# Mutating a nanobody against a helicase-associated domain-containing protein

The target was a helicase-associated domain-containing protein from Bacillota.

Target sequence: MSYNRAKPSNEPQSAEKLTAELQKCVELQEVMKGVNAHWRKTGACMGAPGITEAQAAKLDEKIRTTSRSWERQPFSSYDLTNNNSQIKRLEQKLSEASRGFAGWEFAGGHAEVNTEMNRLQLFFDERPNEQQRAVLKAGGFKWAPSQDAWQRQLTDNAIYSAGRIDFIKPSDGKTVREHQPNVPARDGGAR

Starting nanobody, numbered sequentially along the chain: QVQLQESGGGLVQPGGSLRLSCAASGSVSSKYILGWYRQAPGKQRELVAAIFSDGYKVYADSVKGRFTISRDNAKNTVYLQMNSLKPEDTAVYYCTALRLKVLAIYWGQGTQVTVSS

Here is the predicted structure of the unmutated complex.
């Protein structure tokens, strides 16, 4: 995990770190709700699920010494709402970061990742023939006249589908999948 | 309510391989983010790998190229194929299932992996 190891000063957080933080925030939400529920039932944080005795004692002391009537439970509605907002923000960052895809060169054209449109685009030097167009359509690609390209939404399935189309295979002898920057071994099936 | 049970851990020599399995008692269909965490003694729990509902996979830098996460929705099972194991991989490995729509996370009991000659 590394922030700021990339050459640009504004490299986004890694998908691994974002995923770990997202799960941590979801755990926190579950704990806060459970502690609040336990407190409503028993009047104390001690014994609540998901926290240590030391943490429970600290929360009980905090409640005992606070004068704010609207925060009678261990975790306020603001605590819960702020954490939900962070979860949504992390989900958005993960969506943006998870699209680490790369294009490739093939005989008669190239594939390009258009991050602005979230599309995998195929550009051909010459119009594909009718048989090739049928194969592209079967692979989920649609002709986009405004882009002068065949395209589909950029997903793992788009990469998988492109890898099954022989006439766009990379010219360098690698597979489409080997061109991708995040290439763990794929399990044995298409989604 | 989802219950998770890991299996496949054990003792293996450096350079060896293990395949961990995590069976779910409830449906963990495509609505869940499935993952593997590990915790070595005296260390904090760390994410090893996760697989998202759309098939997107995430790995810790220390395991990229060596570990592979996969899922079989028909069997409600997630797998971790661990190749080229190192002593630093020694830990208890935990399976997780996260459902964001309802903000719920489930943990397995853990399975020990020990890499030692």
């Amino acid at each position: 995990m590394s922030y700021n190891r990339a050459k640009p000063s504004n490299e986004p957080q890694s998908a691994e770190k974002l995923t770990a933080e997202l799960q941590k925030c979801v755990e926190l939400q579950e704990v806060m709700k459970g502690v609040n529920a336990h407190w409503r039932k028993t009047g104390a944080c001690m014994g609540a699920p998901g926290i240590t005795e030391a943490q429970a004692a600290k929360l009980d002391e905090k409640i005992r010494t606070t004068s704010r009537s609207w925060e009678r439970q261990p975790f306020s509605s603001y605590d819960l709402t702020n954490n939900n907002s962070q979860i949504k923000r992390l989900e958005q960052k993960l969506s943006e970061a998870s699209r680490g895809f790369a294009g490739w060169e093939f005989a008669g054209g190239h594939a390009e990742v258009n991050t602005e449109m979230n599309r995998l685009q195929l550009f051909f030097d010459e119009r594909p023939n009718e048989q090739q167009r049928a194969v592209l359509k079967a692979g989920g690609f649609k002709w986009a006249p405004s882009q002068d390209a065949w395209q589909r939404q950029l997903t793992d399935n788009a990469i998988y589908s492109a890898g099954r189309i022989d006439f766009i295979k990379p010219s360098d002898g690698k597979t489409v999948r080997e061109h991708q920057p995040n290439v763990p071994a794929r399990d044995g099936g298409a989604r | 309510q989802v219950q998770l049970q890991e299996s496949g851990g054990g003792l293996v020599q450096p350079g060896g391989s293990l395949r961990l399995s995590c069976a779910a008692s409830g449906s963990v269909s495509s609505k869940y983010i499935l993952g593997w965490y590990r915790q070595a003694p005296g260390k904090q729990r760390e994410l090893v790998a996760a697989i998202f509902s759309d098939g997107y996979k995430v790995y810790a830098d220390s395991v990229k190229g060596r570990f592979t996460i996969s899922r079989d929705n028909a069997k409600n099972t997630v797998y971790l194929q661990m190749n080229s194991l190192k002593p630093e991989d020694t830990a208890v490995y935990y399976c997780t299932a996260l459902r964001l729509k309802v903000l719920a996370i489930y943990w397995g009991q853990g399975t020990q992996v020990t890499v030692s000659s």

All structures and binding outcomes here were computed, not measured.

## CDR2 and the base of CDR3

The first design carried V58F/Y59F in CDR2. In the parent, V58 rested against target A15 and E16, while Y59 only grazed E16. Predicted binding was far weaker. No reliable pose emerged, possibly because phenylalanine was too bulky for the space valine had filled.

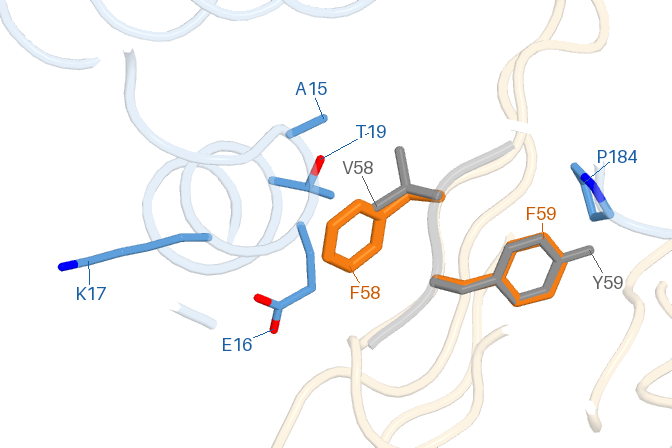
V58F/Y59F near target A15, E16 and T19, with old side chains in gray, new ones in orange and target residues in blue. Only one of the repeated predictions is pictured each time, with dashes for its possible hydrogen bonds; the text follows the consensus of the predictions, so the two can differ.

T96V/I105A changed CDR3, where T96 brushed target Q23 and I105 lay against target Q23 and E27. The pair was predicted to destabilize the complex severely, leaving no dependable placement. Alanine may have covered too little of the target helix, although valine also removed a hydroxyl.

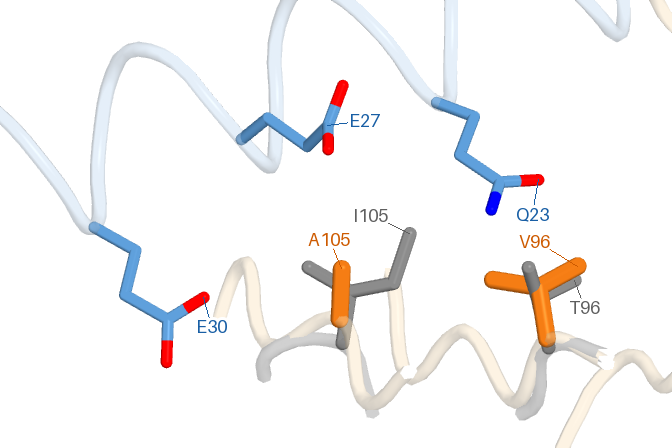
T96V/I105A beside target Q23, E27 and E30.

F52H/Y59K/T96P replaced a ring that contacted target T19 and L94, along with the light contacts of binder Y59 and T96. This design ranked far worse and could not be placed with confidence. Histidine is more polar than phenylalanine, and proline can disrupt a strand, so either could have contributed.

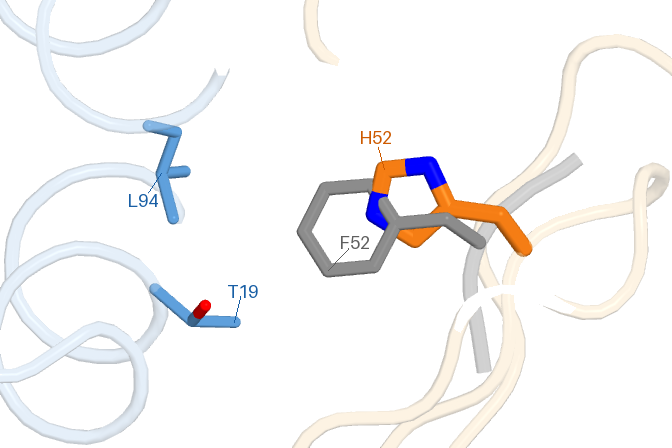
F52H beside target T19 and L94.

Next came S30N/L98G/I105L. Binder S30 had no lasting contact, L98 leaned on target V26, and I105 met target Q23 and E27. The mutations were predicted to diminish binding sharply. The pose was uncertain, but glycine plausibly removed a hydrophobic contact and loosened the loop.

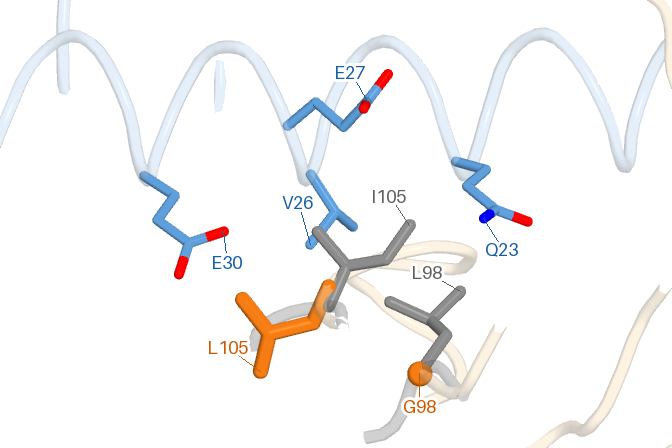
L98G/I105L near target Q23, V26, E27 and E30.

A104K/I105L paired the same leucine mutation with a change at binder A104, which skimmed target V26. Predicted binding was stronger, and this design became the parent. In a shifted pose, L105 touched target Q23 and made a backbone hydrogen bond to target E30, while binder W107 lost its packing against target E27. K104 only grazed target V26 and E30. The new bond, or a positive charge near that glutamate, may have helped.

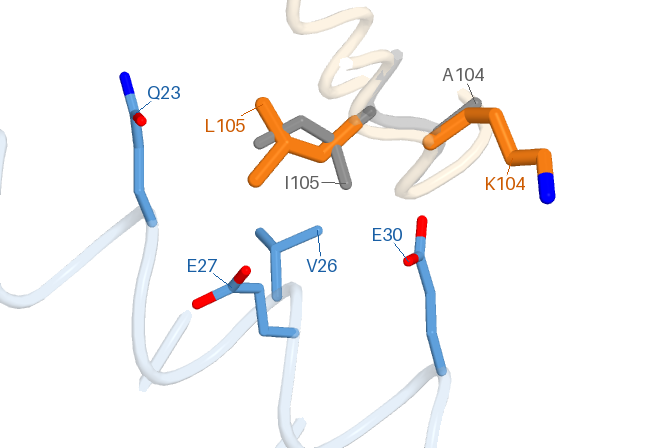
A104K/I105L alongside target Q23, V26, E27 and E30.

## The loop tips and the target's helices

D54G/L98R/L103F altered residues that now touched target P181, V26 and I87, respectively. The design ranked far below the parent, with no trustworthy pose. Arginine may have been a poor partner for the nonpolar target V26, though the three effects could not be separated.

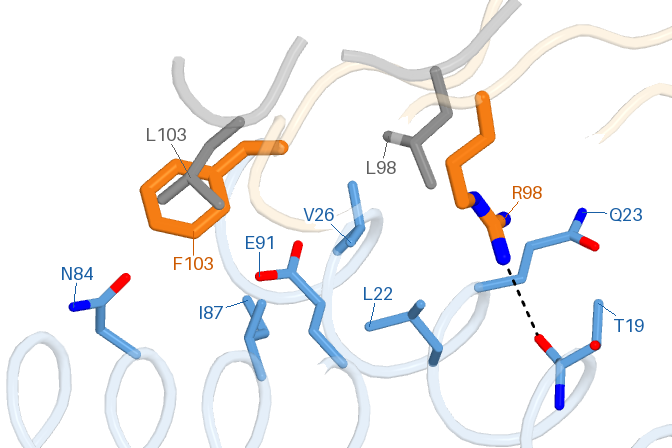
L98R/L103F among target L22, V26, N84 and I87.

In A50D/D54S, the original alanine lightly touched target T19 and the aspartate met target P181. Predicted binding was much weaker. No convincing pose was available to explain why, but burying a new charge at binder position 50 could have been costly.

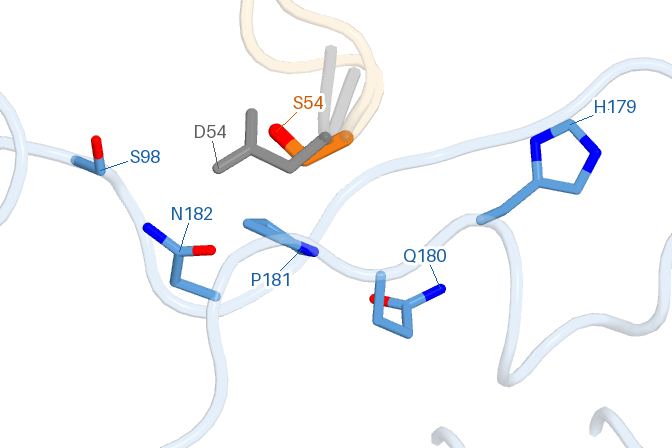
D54S near target S98 and P181.

F52L/L98I/L100K changed three hydrophobic residues: F52 against target T19 and L94, L98 against target V26, and L100 against target L22 and E91. Together they were predicted to diminish binding. The nanobody shifted, bringing L52 against target L94 and S98 and I98 against target Q23, while binder D54 hydrogen-bonded to S98. K100 found no stable partner, and that loss of packing probably outweighed the new bond.

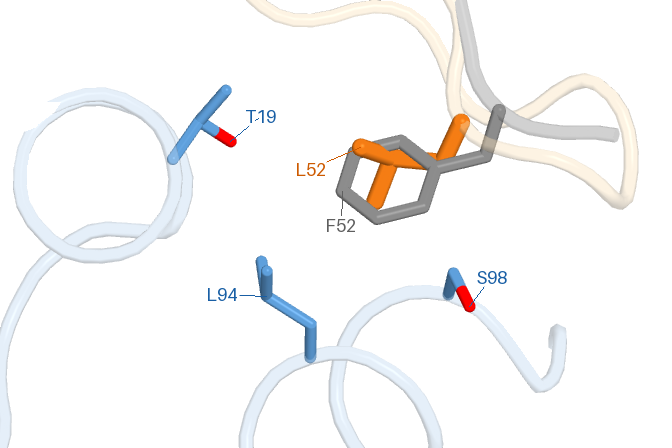
F52L with target T19, L94 and S98.

F52L returned in F52L/V58P/L103Q. In the parent, V58 met target A15 and E16, and L103 met target I87. This combination was predicted to stabilize the complex and was carried forward. Despite a shift, L52 and P58 kept their predecessors' partners, Q103 hydrogen-bonded to target N84, and binder A60 gained contact with target E16. Adding a polar bond while preserving CDR2 packing was a plausible reason.

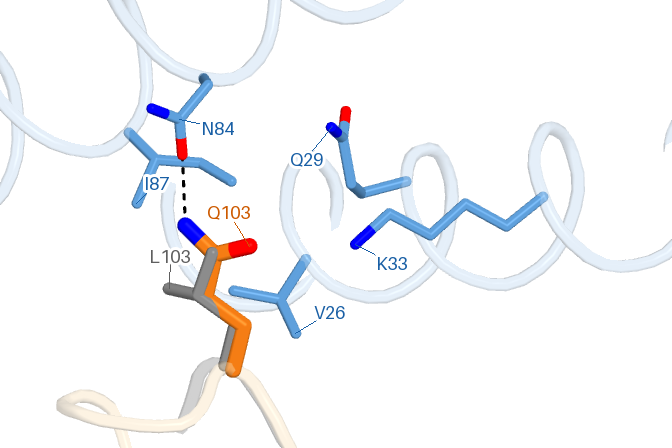
L103Q near target K33, N84 and I87.

## CDR2 and the rim of the interface

L52R/D54E/Y59F was made on this new parent, where L52 contacted target T19 and L94, D54 hydrogen-bonded to target S98 and touched target A102, and Y59 brushed target E16. It ranked worse. R52 merely grazed target L94, and the other two new residues lacked steady contacts. As the pose moved, binder I33 reached target T19, binder Y37 rearranged its contacts, and binder L47 lost target E16. Arginine probably suited the largely nonpolar patch less well than leucine.

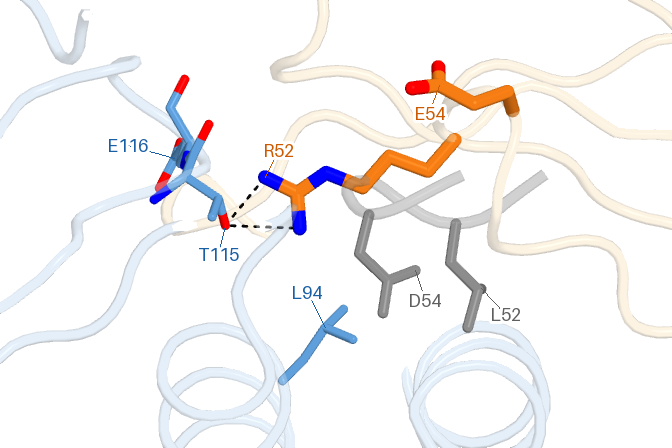
L52R/D54E with target L94, T115 and E116.

D54S/L98V/K104W replaced the same aspartate, a leucine resting on target L22 and V26, and a lysine skimming target V26 and E30. Predicted binding fell steeply, and no credible pose remained. Valine may have been too short, or tryptophan too large.

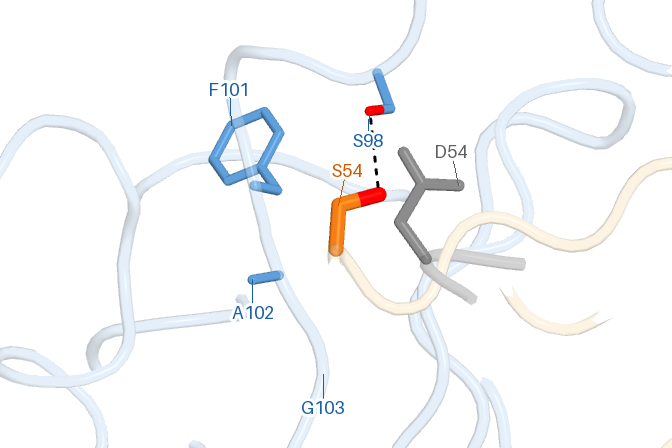
D54S beside target S98 and A102.

In L52I/G55Q/P58N, the outgoing leucine touched target T19 and L94, glycine grazed target V113 and T115, and proline sat against target A15 and E16. The mutations were predicted to destabilize the complex. The nanobody adopted a different pose, with I52 keeping both partners and Q55 brushing target E16. N58 contacted target E16 and A20 and hydrogen-bonded to the E16 backbone. These contacts did not readily explain the decline.

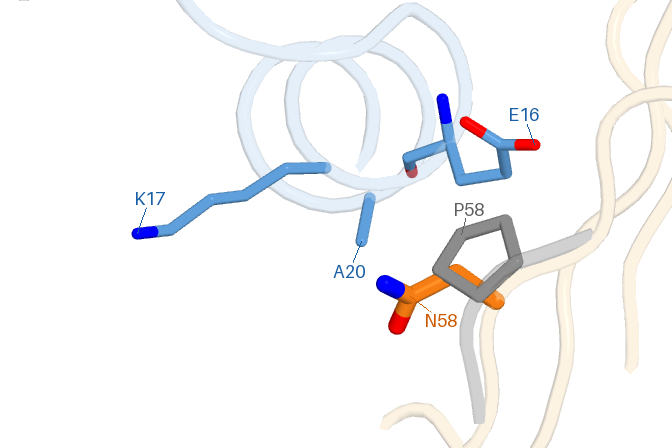
P58N beside target E16, K17 and A20.

## CDR3 and CDR2 around target E91 and S98

S29N/T96R/L100R altered two marginal contacts, with target E105 and Q23, and the leucine lying against target L22 and E91. The design ranked far worse and had no reliable placement. Although arginine can pair with glutamate, two long, charged side chains may have been hard to accommodate here.

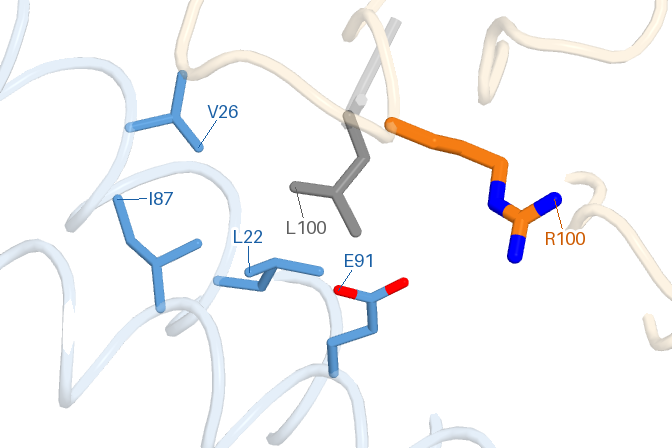
L100R among target L22, V26, I87 and E91.

D54N/Y56F/L100V changed that leucine again, along with the aspartate bonded to target S98 and a tyrosine touching target A15. It was predicted to boost binding and became the parent. In the adjusted pose, N54 only skimmed target S98 and G100, F56 contacted target A15 and S98, and V100 retained target L22 and E91. Binder Q103 gained a hydrogen bond to target K33. That bond and the ring's broader packing may have repaid the loss of the aspartate's bond.

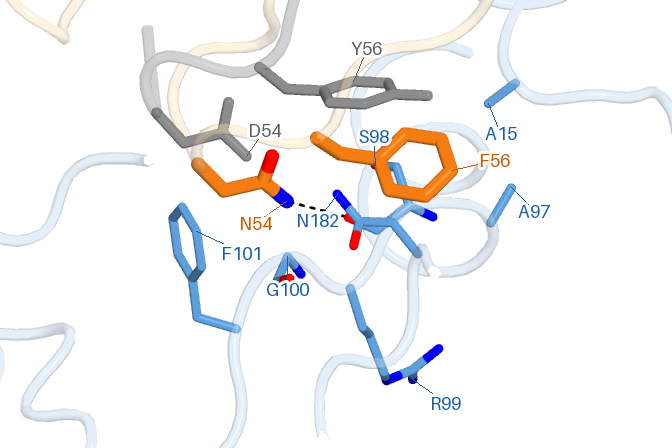
D54N/Y56F near target A15, S98 and G100.

I33V/N54F/T96S changed three lightly engaged residues: I33 near target T19, L22 and L94, N54 near target S98 and G100, and T96 near target Q23. Predicted binding was far weaker. V33 still grazed target T19, F54 lay against target L94, S95, A102 and P181, and S96 hydrogen-bonded to target Q23. The shifted pose also brought binder F56 to target A97 and gave binder K57 a salt bridge with target E105. The added contacts left the loss unexplained, a reminder that more contacts need not mean a better design.

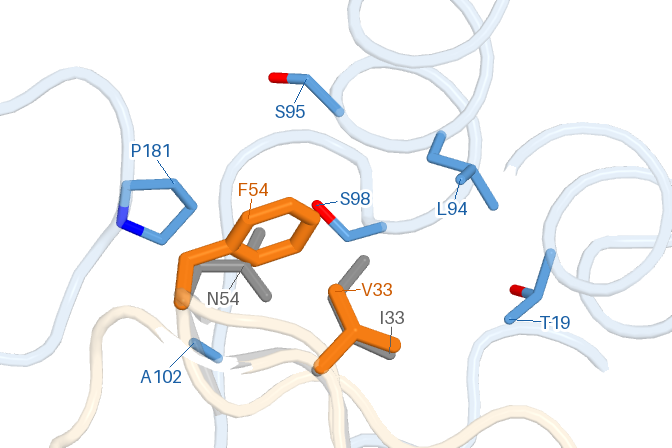
I33V/N54F with target T19, L94, S95, A102 and P181.

In K57T/K101S/Q103L, the parent's K57 had no persistent partner, K101 formed a salt bridge with target E91, and Q103 hydrogen-bonded to target K33 and N84. The mutations were predicted to diminish binding. T57 and S101 made no steady contacts, and L103 settled against target V26, which probably could not replace the lost polar interactions.

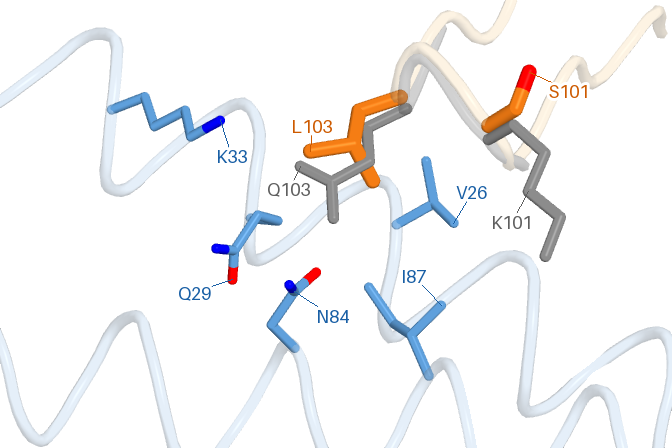
K101S/Q103L near target V26, K33 and N84.

## The whole interface

The best design combined A104K/I105L, F52L/V58P/L103Q and D54N/Y56F/L100V. It ranked far better than the starting nanobody, although confidence in its predicted interface was only moderate.

Final sequence: QVQLQESGGGLVQPGGSLRLSCAASGSVSSKYILGWYRQAPGKQRELVAAILSNGFKPYADSVKGRFTISRDNAKNTVYLQMNSLKPEDTAVYYCTALRVKVQKLYWGQGTQVTVSS

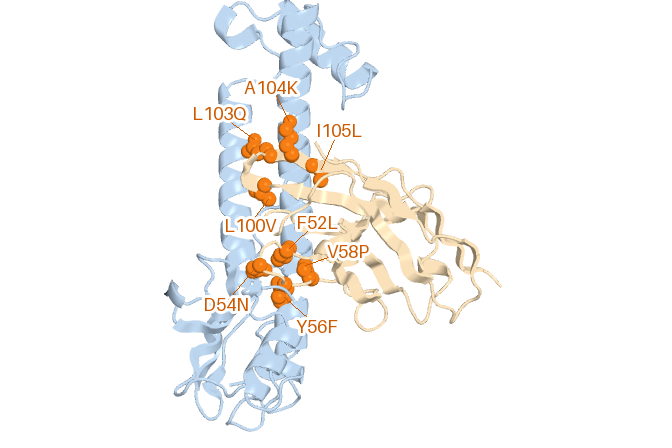
The final complex, with the target in pale blue, the binder in pale orange and the mutated side chains as orange spheres.

The predictions favored nonpolar binder side chains along the target's helices. In CDR2, these were leucine at 52 against target T19 and L94, an aromatic ring at 56 against target A15 and S98, and a compact residue at 58 against target A15 and E16. In CDR3, they were leucine at 98 against target Q23 and V26, valine or leucine at 100 against target L22 and E91, and leucine at 105 against target Q23 and E27. Framework L47 added packing on target E16, T19 and A20.

Around this core, the predictions favored matched polar partners: binder Y37 with target Q23, binder K101 with target E91, binder Q103 with target K33 and N84, and the binder's L105 backbone with target E30.

Designs ranked worse when they put a charge at binder position 50, 52, 98 or 100, shortened L98, placed alanine at 105, introduced phenylalanine at 54, 58 or 103, or replaced T96. Because every design combined mutations, these patterns did not establish the effect of any single residue.